Engineer: The target is an (S)-ureidoglycine aminohydrolase cupin domain-containing protein from Actinomycetota.

Target sequence: MAVHGVEIWVDGANSAGIWQVSPGPSYFRQDENEVIYVLSGRMTVTPDGGEPLDVGAGDIAVFPLGWAGSWVIHETLRKVYITFG

Starting nanobody: QVQLQESGGGLVQPGGSLRLSCAASGFTVRDSLMSWVRQAPGEGREWVSVILPNTDITYYVDSVKGRFTIARDNVKNTLYLLMDSLKSDDTAVYYCAKFEPMVGRIGPIYWGQGTQVTVSS

Predicted complex (target, then binder):
Amino acid sequence: MAVHGVEIWVDGANSAGIWQVSPGPSYFRQDENEVIYVLSGRMTVTPDGGEPLDVGAGDIAVFPLGWAGSWVIHETLRKVYITFG
Amino acid sequence: QVQLQESGGGLVQPGGSLRLSCAASGFTVRDSLMSWVRQAPGEGREWVSVILPNTDITYYVDSVKGRFTIARDNVKNTLYLLMDSLKSDDTAVYYCAKFEPMVGRIGPIYWGQGTQVTVSS
């Protein structure tokens, strides 16, 4: 799994940028709030103990502080992200 | 200590089948995000399938959908990959992988030693 990113804006604890990630699974826990807008690709996100949700181009997804779960990237996914605390 | 040991690889003709096994110790397979990943000669590693922790939810890379099945045996603490309708493009070393969660980052991956699958053309 390859990750490529450009940080466009940073103001203290807040940031915005573009990330791209190649297909594959990953597992992580959010240590800040994150909102994404998917530019291309598709994935399935599954919060721990919850149901899978398909996310693809044109979608907005929110990962609140403390969100934990699995991401499965099916097609190289490119997103705009905004993180804030 | 996390340990993963793959077995079940071998030489098979196109259209054939194999079952790979991954014996795990030092952690519980059922509670973990487990995956099969393969590496063809001269290429990077490509994920093949994943089974989500504490569920029977599975996902596959498009090239293997309908042909491969990931499964686990929670009594034996073992992960399986059932491979049917094998093609020459499936020739690779197959690794069992455990994904460790990490706060704010994609966590480390624990790998086995791999098992060779060769599909003769």
């Amino acid at each position: 799994m390859a990750v490529h990113g450009v940080e466009i804006w940073v103001d203290g604890a807040n940031s915005a940028g573009i990330w791209q990630v190649s297909p594959g699974p990953s597992y992580f826990r959010q240590d800040e709030n994150e909102v994404i807008y998917v530019l291309s690709g598709r994935m399935t996100v599954t919060p721990d103990g919850g149901e899978p949700l398909d996310v693809g181009a044109g979608d907005i997804a929110v990962f609140p502080l403390g969100w934990a779960g699995s991401w499965v990237i099916h097609e190289t996914l490119r997103k705009v992200y905004i993180t804030f605390g | 200590q996390v340990q993963l040991q793959e077995s079940g690889g071998g030489l098979v003709q196109p259209g054939g089948s194999l079952r790979l096994s991954c014996a795990a110790s030092g952690f519980t397979v059922r509670d973990s995000l487990m995956s099969w990943v393969r590496q063809a000669p001269g290429e990077g590693r490509e994920w093949v399938s994943v089974i989500l922790p504490n569920t029977d939810i599975t996902y596959y890379v498009d090239s293997v959908k309908g042909r491969f099945t990931i499964a686990r045996d929670n009594v034996k603490n073992t992960l399986y990959l059932l491979m049917d309708s094998l093609k020459s493009d499936d020739t690779a070393v197959y690794y069992c992988a455990k994904f460790e969660p990490m706060v704010g980052r994609i966590g480390p991956i624990y790998w086995g030693q791999g098992t060779q699958v060769t599909v003769s053309s």

Analyst: Every structure and binding outcome here is a computational prediction, not a measurement.

Engineer: Numbering each chain sequentially, the first design is Phe99→Met + Arg105→Met in the binder's CDR3. Phe99 rests on target Pro25, and Arg105 grazes target Phe28. Would the pair disrupt binding?

Analyst: No, predicted binding looks undisturbed. Met99 only brushes target Pro25 and Tyr27, Met105 grazes Phe28, and binder Trp47 loses target Val72. Neither old side chain seems essential. The start remains the running best.

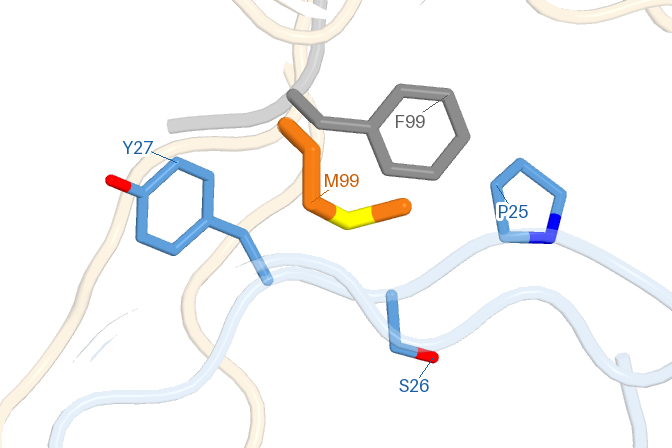
Phe99→Met, with the old side chain gray, the new one orange and target Pro25, Ser26 and Tyr27 blue. In every panel, a dashed line is a polar contact in that particular model; the text counts only contacts that most of the models share.

Engineer: Binder Gly104 makes a backbone hydrogen bond with target Arg29. Should Gly104→Tyr be avoided?

Analyst: Not necessarily; it's predicted to be neutral. Tyr104 trades that bond for contact with target Glu34 and Thr83. Binder Met102 gains a backbone bond to target Tyr27, while Trp47 again loses Val72. Gains and losses may cancel.

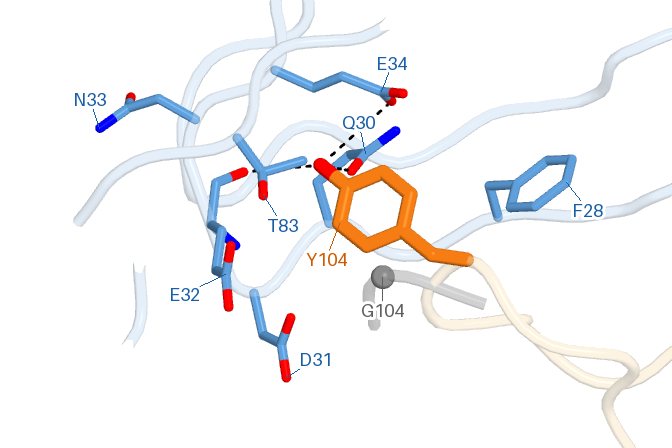
Gly104→Tyr near target Phe28, Glu34 and Thr83, with the old binder laid onto the new pose.

Engineer: Leu33 in CDR1 lies against target Ser26 and Tyr27, and binder Phe99 against Pro25. Is Leu33→Trp + Phe99→Tyr a stronger binder than the running best?

Analyst: No, it's predicted to be weaker, with no reliable placement on the target. The added bulk may crowd that strand, but neither mutation is isolated.

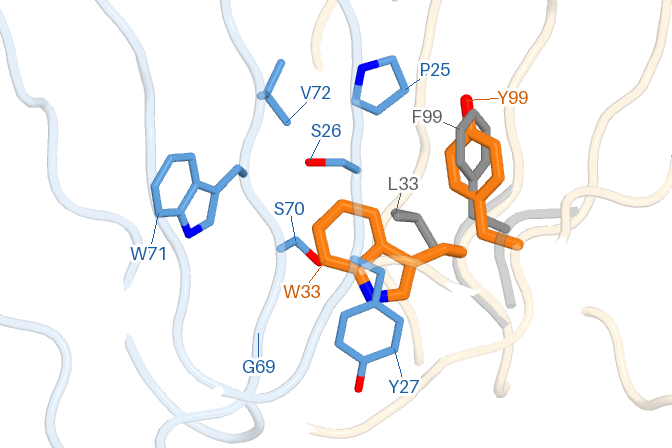
Leu33→Trp + Phe99→Tyr laid onto the earlier pose, near target Pro25, Ser26, Tyr27 and Ser70.

Engineer: Tyr59 in CDR2 covers target Thr44, Val72 and His74. Does Tyr59→Ser hold on more tightly?

Analyst: Seemingly not; its modelled grip loosens and its pose is uncertain. Serine keeps a hydroxyl but is probably too short to span that patch.

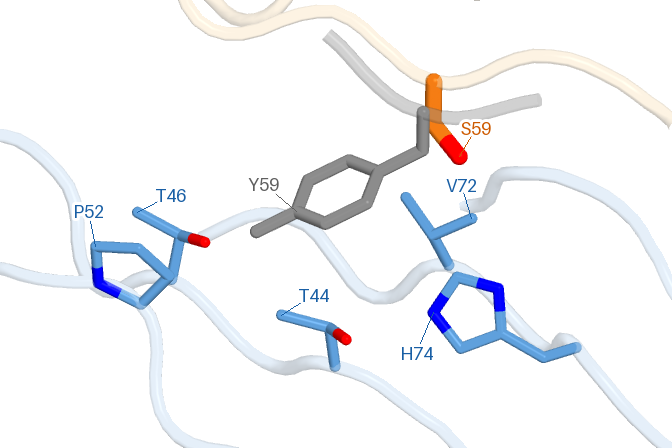
Tyr59→Ser beside target Thr44, Val72 and His74.

Engineer: Would Phe99→Trp, enlarging the ring on target Pro25, disrupt binding?

Analyst: No, computed binding is about the same. Trp99 touches target Met1 and Ser26 as well as Pro25, so there appears to be room, but no reward for filling it.

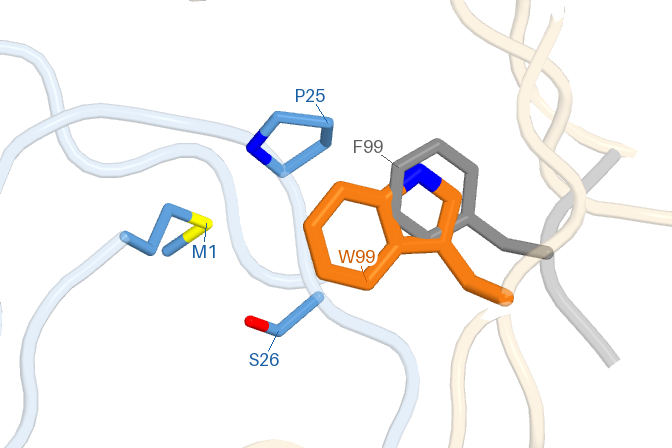
Phe99→Trp beside target Met1, Pro25 and Ser26.

Engineer: Pro101 in CDR3 sits against target Tyr27 and Arg29. Should Pro101→Trp be avoided?

Analyst: Not necessarily; the prediction is neutral. Tryptophan meets the same residues, suggesting that the loop doesn't depend on proline's rigidity.

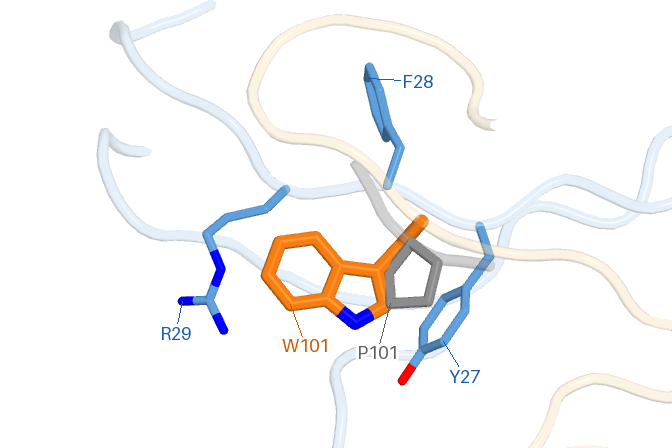
Pro101→Trp beside target Tyr27, Phe28 and Arg29.

Engineer: Tyr59→Gly removes the side chain over target Thr44, Val72 and His74. Is that a stronger binder than the running best?

Analyst: No, weaker by prediction, and without a dependable pose. As with serine, losing the ring's broad packing surface is the likely cause.

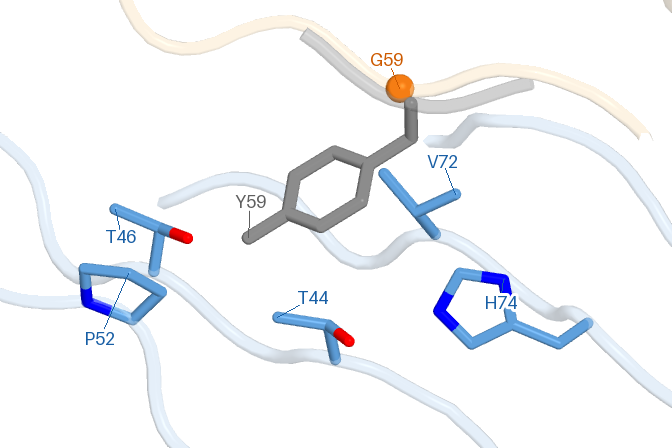
Tyr59→Gly beside target Thr44, Val72 and His74.

Engineer: Binder Phe99 touches target Pro25, and binder Val103 touches target Arg29 and Asp31. Does Phe99→Leu + Val103→Glu hold on more tightly?

Analyst: Seemingly not; its modelled grip stays similar. Leu99 meets target Pro25 and Ser26. Glu103 keeps both neighbours, and attraction to Arg29 may offset repulsion from Asp31. Binder Leu33 gains target Ser70, while binder Trp47 loses target Pro23.

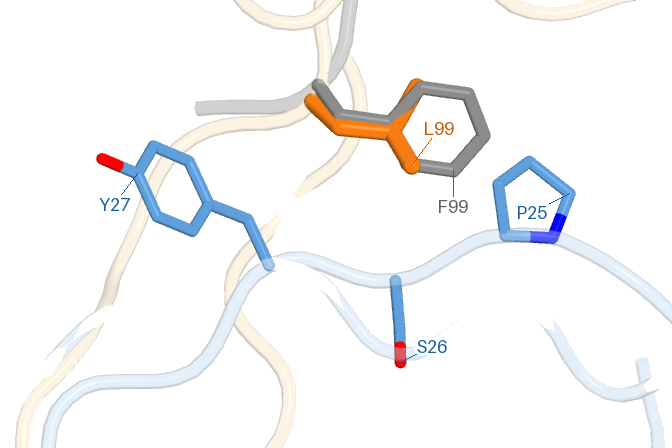
Phe99→Leu beside target Pro25, Ser26 and Tyr27.

Engineer: Leu33→Thr + Phe99→Val shrinks two side chains that together cover target Pro25, Ser26 and Tyr27. Would it disrupt binding?

Analyst: Yes, predicted binding is disrupted, and the pose is unresolved. Position 99 tolerates other replacements, so suspicion falls on losing Leu33, though that mutation isn't isolated.

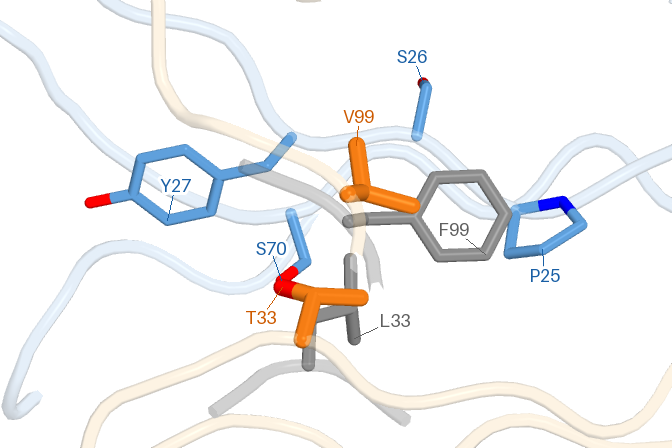
Leu33→Thr + Phe99→Val beside target Pro25, Ser26, Tyr27 and Ser70.

Engineer: Met102 in CDR3 only skims target Tyr27 and Arg29. Should Met102→Gly be avoided?

Analyst: No, it boosts predicted binding and becomes the running best. Gly102 hydrogen bonds to both residues, backbone to backbone. Glycine's small size and flexibility probably let the loop lie close along the target strand.

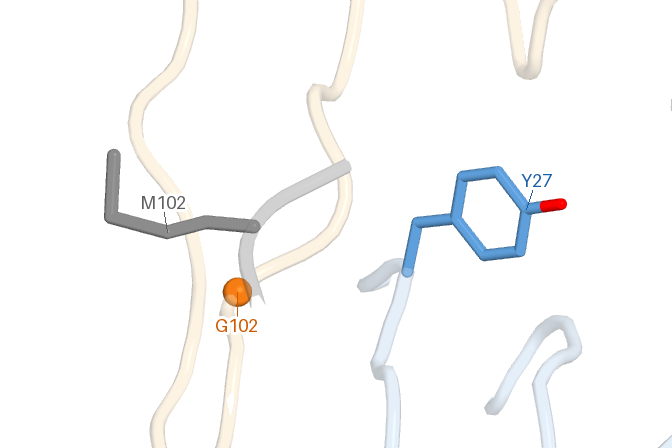
Met102→Gly beside target Tyr27.

Engineer: Leu52 in CDR2 rests on target Thr46. With Gly102 kept, is Leu52→Phe a stronger binder than the running best?

Analyst: No, it's predicted to be far weaker. There is no trustworthy pose to explain why, but the rigid ring may not fit where leucine does.

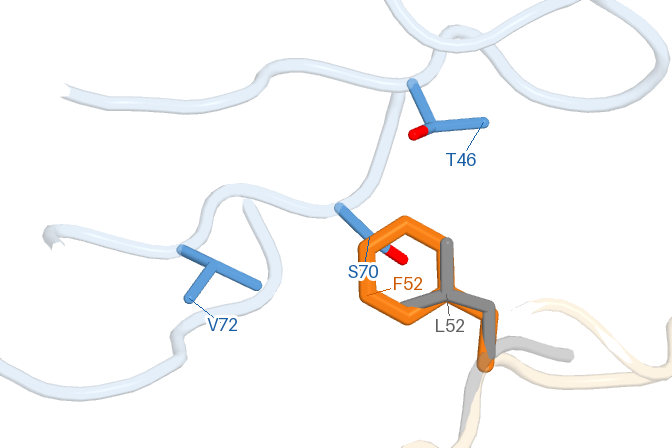
Leu52→Phe beside target Thr46, Ser70 and Val72.

Engineer: Ile57, also in CDR2, contacts target Pro52. Does Ile57→Tyr hold on more tightly?

Analyst: Seemingly yes, by prediction, and it joins Gly102 in the running best. Tyr57 keeps Pro52, reaches target Thr46 and hydrogen bonds to target Glu51, while binder Leu52 gains target Ser70. A ring with a polar tip plausibly suits this partly polar patch.

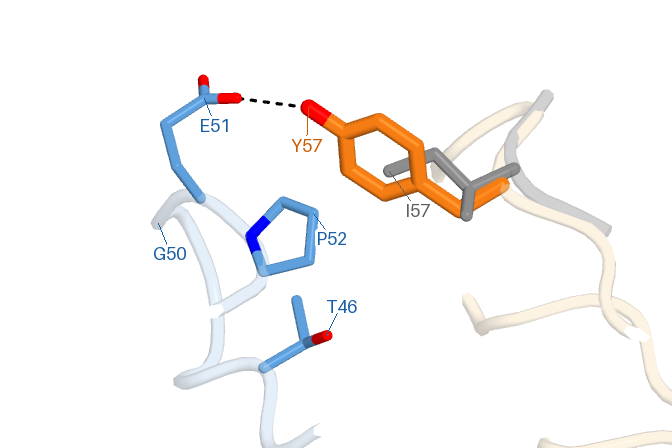
Ile57→Tyr beside target Thr46, Glu51 and Pro52.

Engineer: Ser35 in CDR1 hardly reaches target Pro25, while binder Gly102 bonds to target Tyr27 and Arg29. Would Ser35→Arg + Gly102→Gln disrupt binding?

Analyst: Yes, predicted binding is severely disrupted, leaving no convincing pose. Arginine may crowd the interface, or glutamine may hinder the backbone pairing; their effects can't be separated.

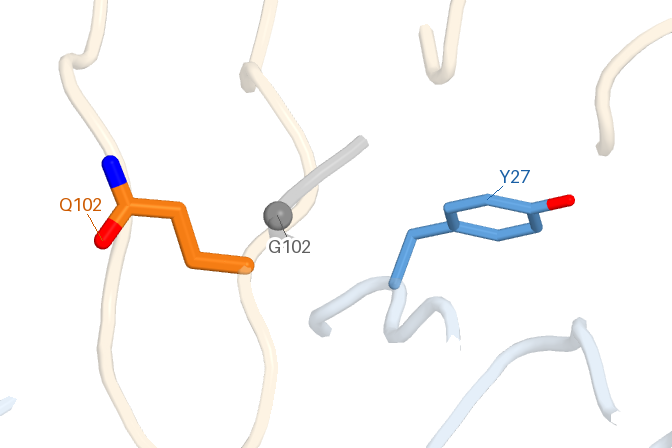
Gly102→Gln beside target Tyr27.

Engineer: Binder Leu52 now touches target Thr46 and Ser70. With Tyr57 present, should Leu52→Phe be avoided?

Analyst: Yes, computed binding drops sharply, and the placement is again uncertain. The same result in both backgrounds suggests a tight limit on shape here.

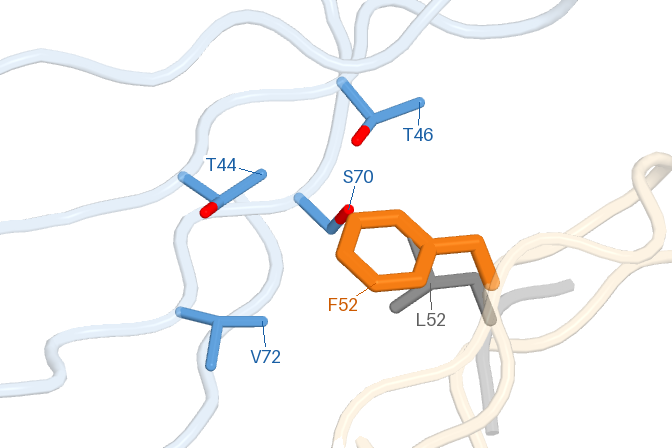
Leu52→Phe beside target Thr44, Thr46, Ser70 and Val72.

Engineer: Binder Phe99 rests on target Pro25, and binder Pro101 on target Tyr27. Is Phe99→Thr + Pro101→Lys a stronger binder than the running best?

Analyst: Yes, it's predicted to be stronger, and both mutations carry forward. Thr99 just brushes Tyr27. Lys101 lies along target Tyr27 and Phe28 and forms a salt bridge with target Asp48, despite the positive Arg29 nearby. Binder Leu33, Leu52 and Val103 lose target Ser26, Ser70 and Arg29, respectively. The bridge may outweigh those costs, but the credit belongs to the pair.

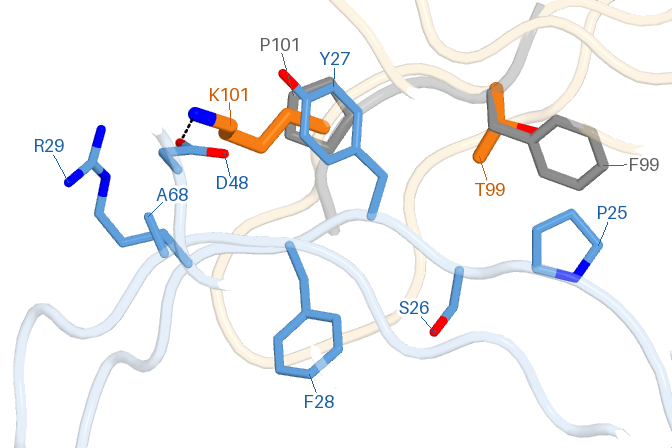
Phe99→Thr + Pro101→Lys beside target Pro25, Tyr27, Phe28, Arg29 and Asp48.

Engineer: Binder Gly102 still pairs with the backbone of target Tyr27 and Arg29. Does Gly102→Val hold on more tightly?

Analyst: Seemingly not; its modelled grip loosens, so glycine stays. Val102 keeps those hydrogen bonds, so the contacts don't explain the drop. A branched side chain might strain the loop.

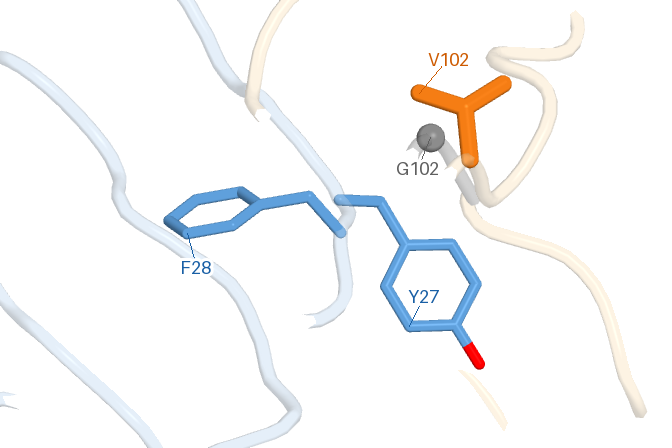
Gly102→Val beside target Tyr27 and Phe28.

Engineer: Which design is best overall?

Analyst: Ile57→Tyr + Phe99→Thr + Pro101→Lys + Met102→Gly. It has a confidently modelled interface and is predicted to bind far better than the start.

Its sequence: QVQLQESGGGLVQPGGSLRLSCAASGFTVRDSLMSWVRQAPGEGREWVSVILPNTDYTYYVDSVKGRFTIARDNVKNTLYLLMDSLKSDDTAVYYCAKTEKGVGRIGPIYWGQGTQVTVSS

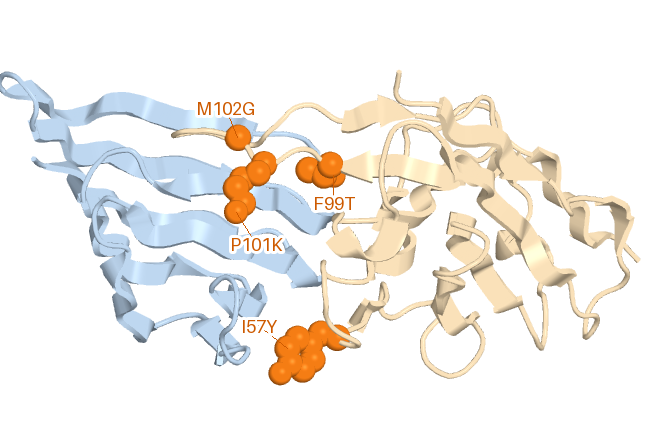
The final complex, with the target pale blue, the binder pale orange and the mutated side chains as orange spheres.

Engineer: What does this target want from a binder?

Analyst: The predictions favor a CDR3 whose backbone pairs with the target strand at Tyr27 and Arg29, through binder Gly102 and Gly104. Glycine matters at 102, whereas 104 also accepts tyrosine. Position 99 is permissive, and does best as threonine alongside a Lys101 that reaches target Asp48.

In CDR2, they favor tyrosine at 57 for target Thr46, Glu51 and Pro52, tyrosine at 59 for target Thr44, Val72 and His74, and leucine at 52 against Thr46. The binder's hydrophobic Leu33, Trp47 and Val50 gather around target Pro25, and its Asp62 forms a salt bridge with target Arg42, though no design varies 47, 50 or 62.

They argue against phenylalanine at binder position 52, tiny residues at 59 and valine at 102. Replacing Leu33 also looks risky, as does Ser35→Arg + Gly102→Gln, although that evidence comes only from paired mutations.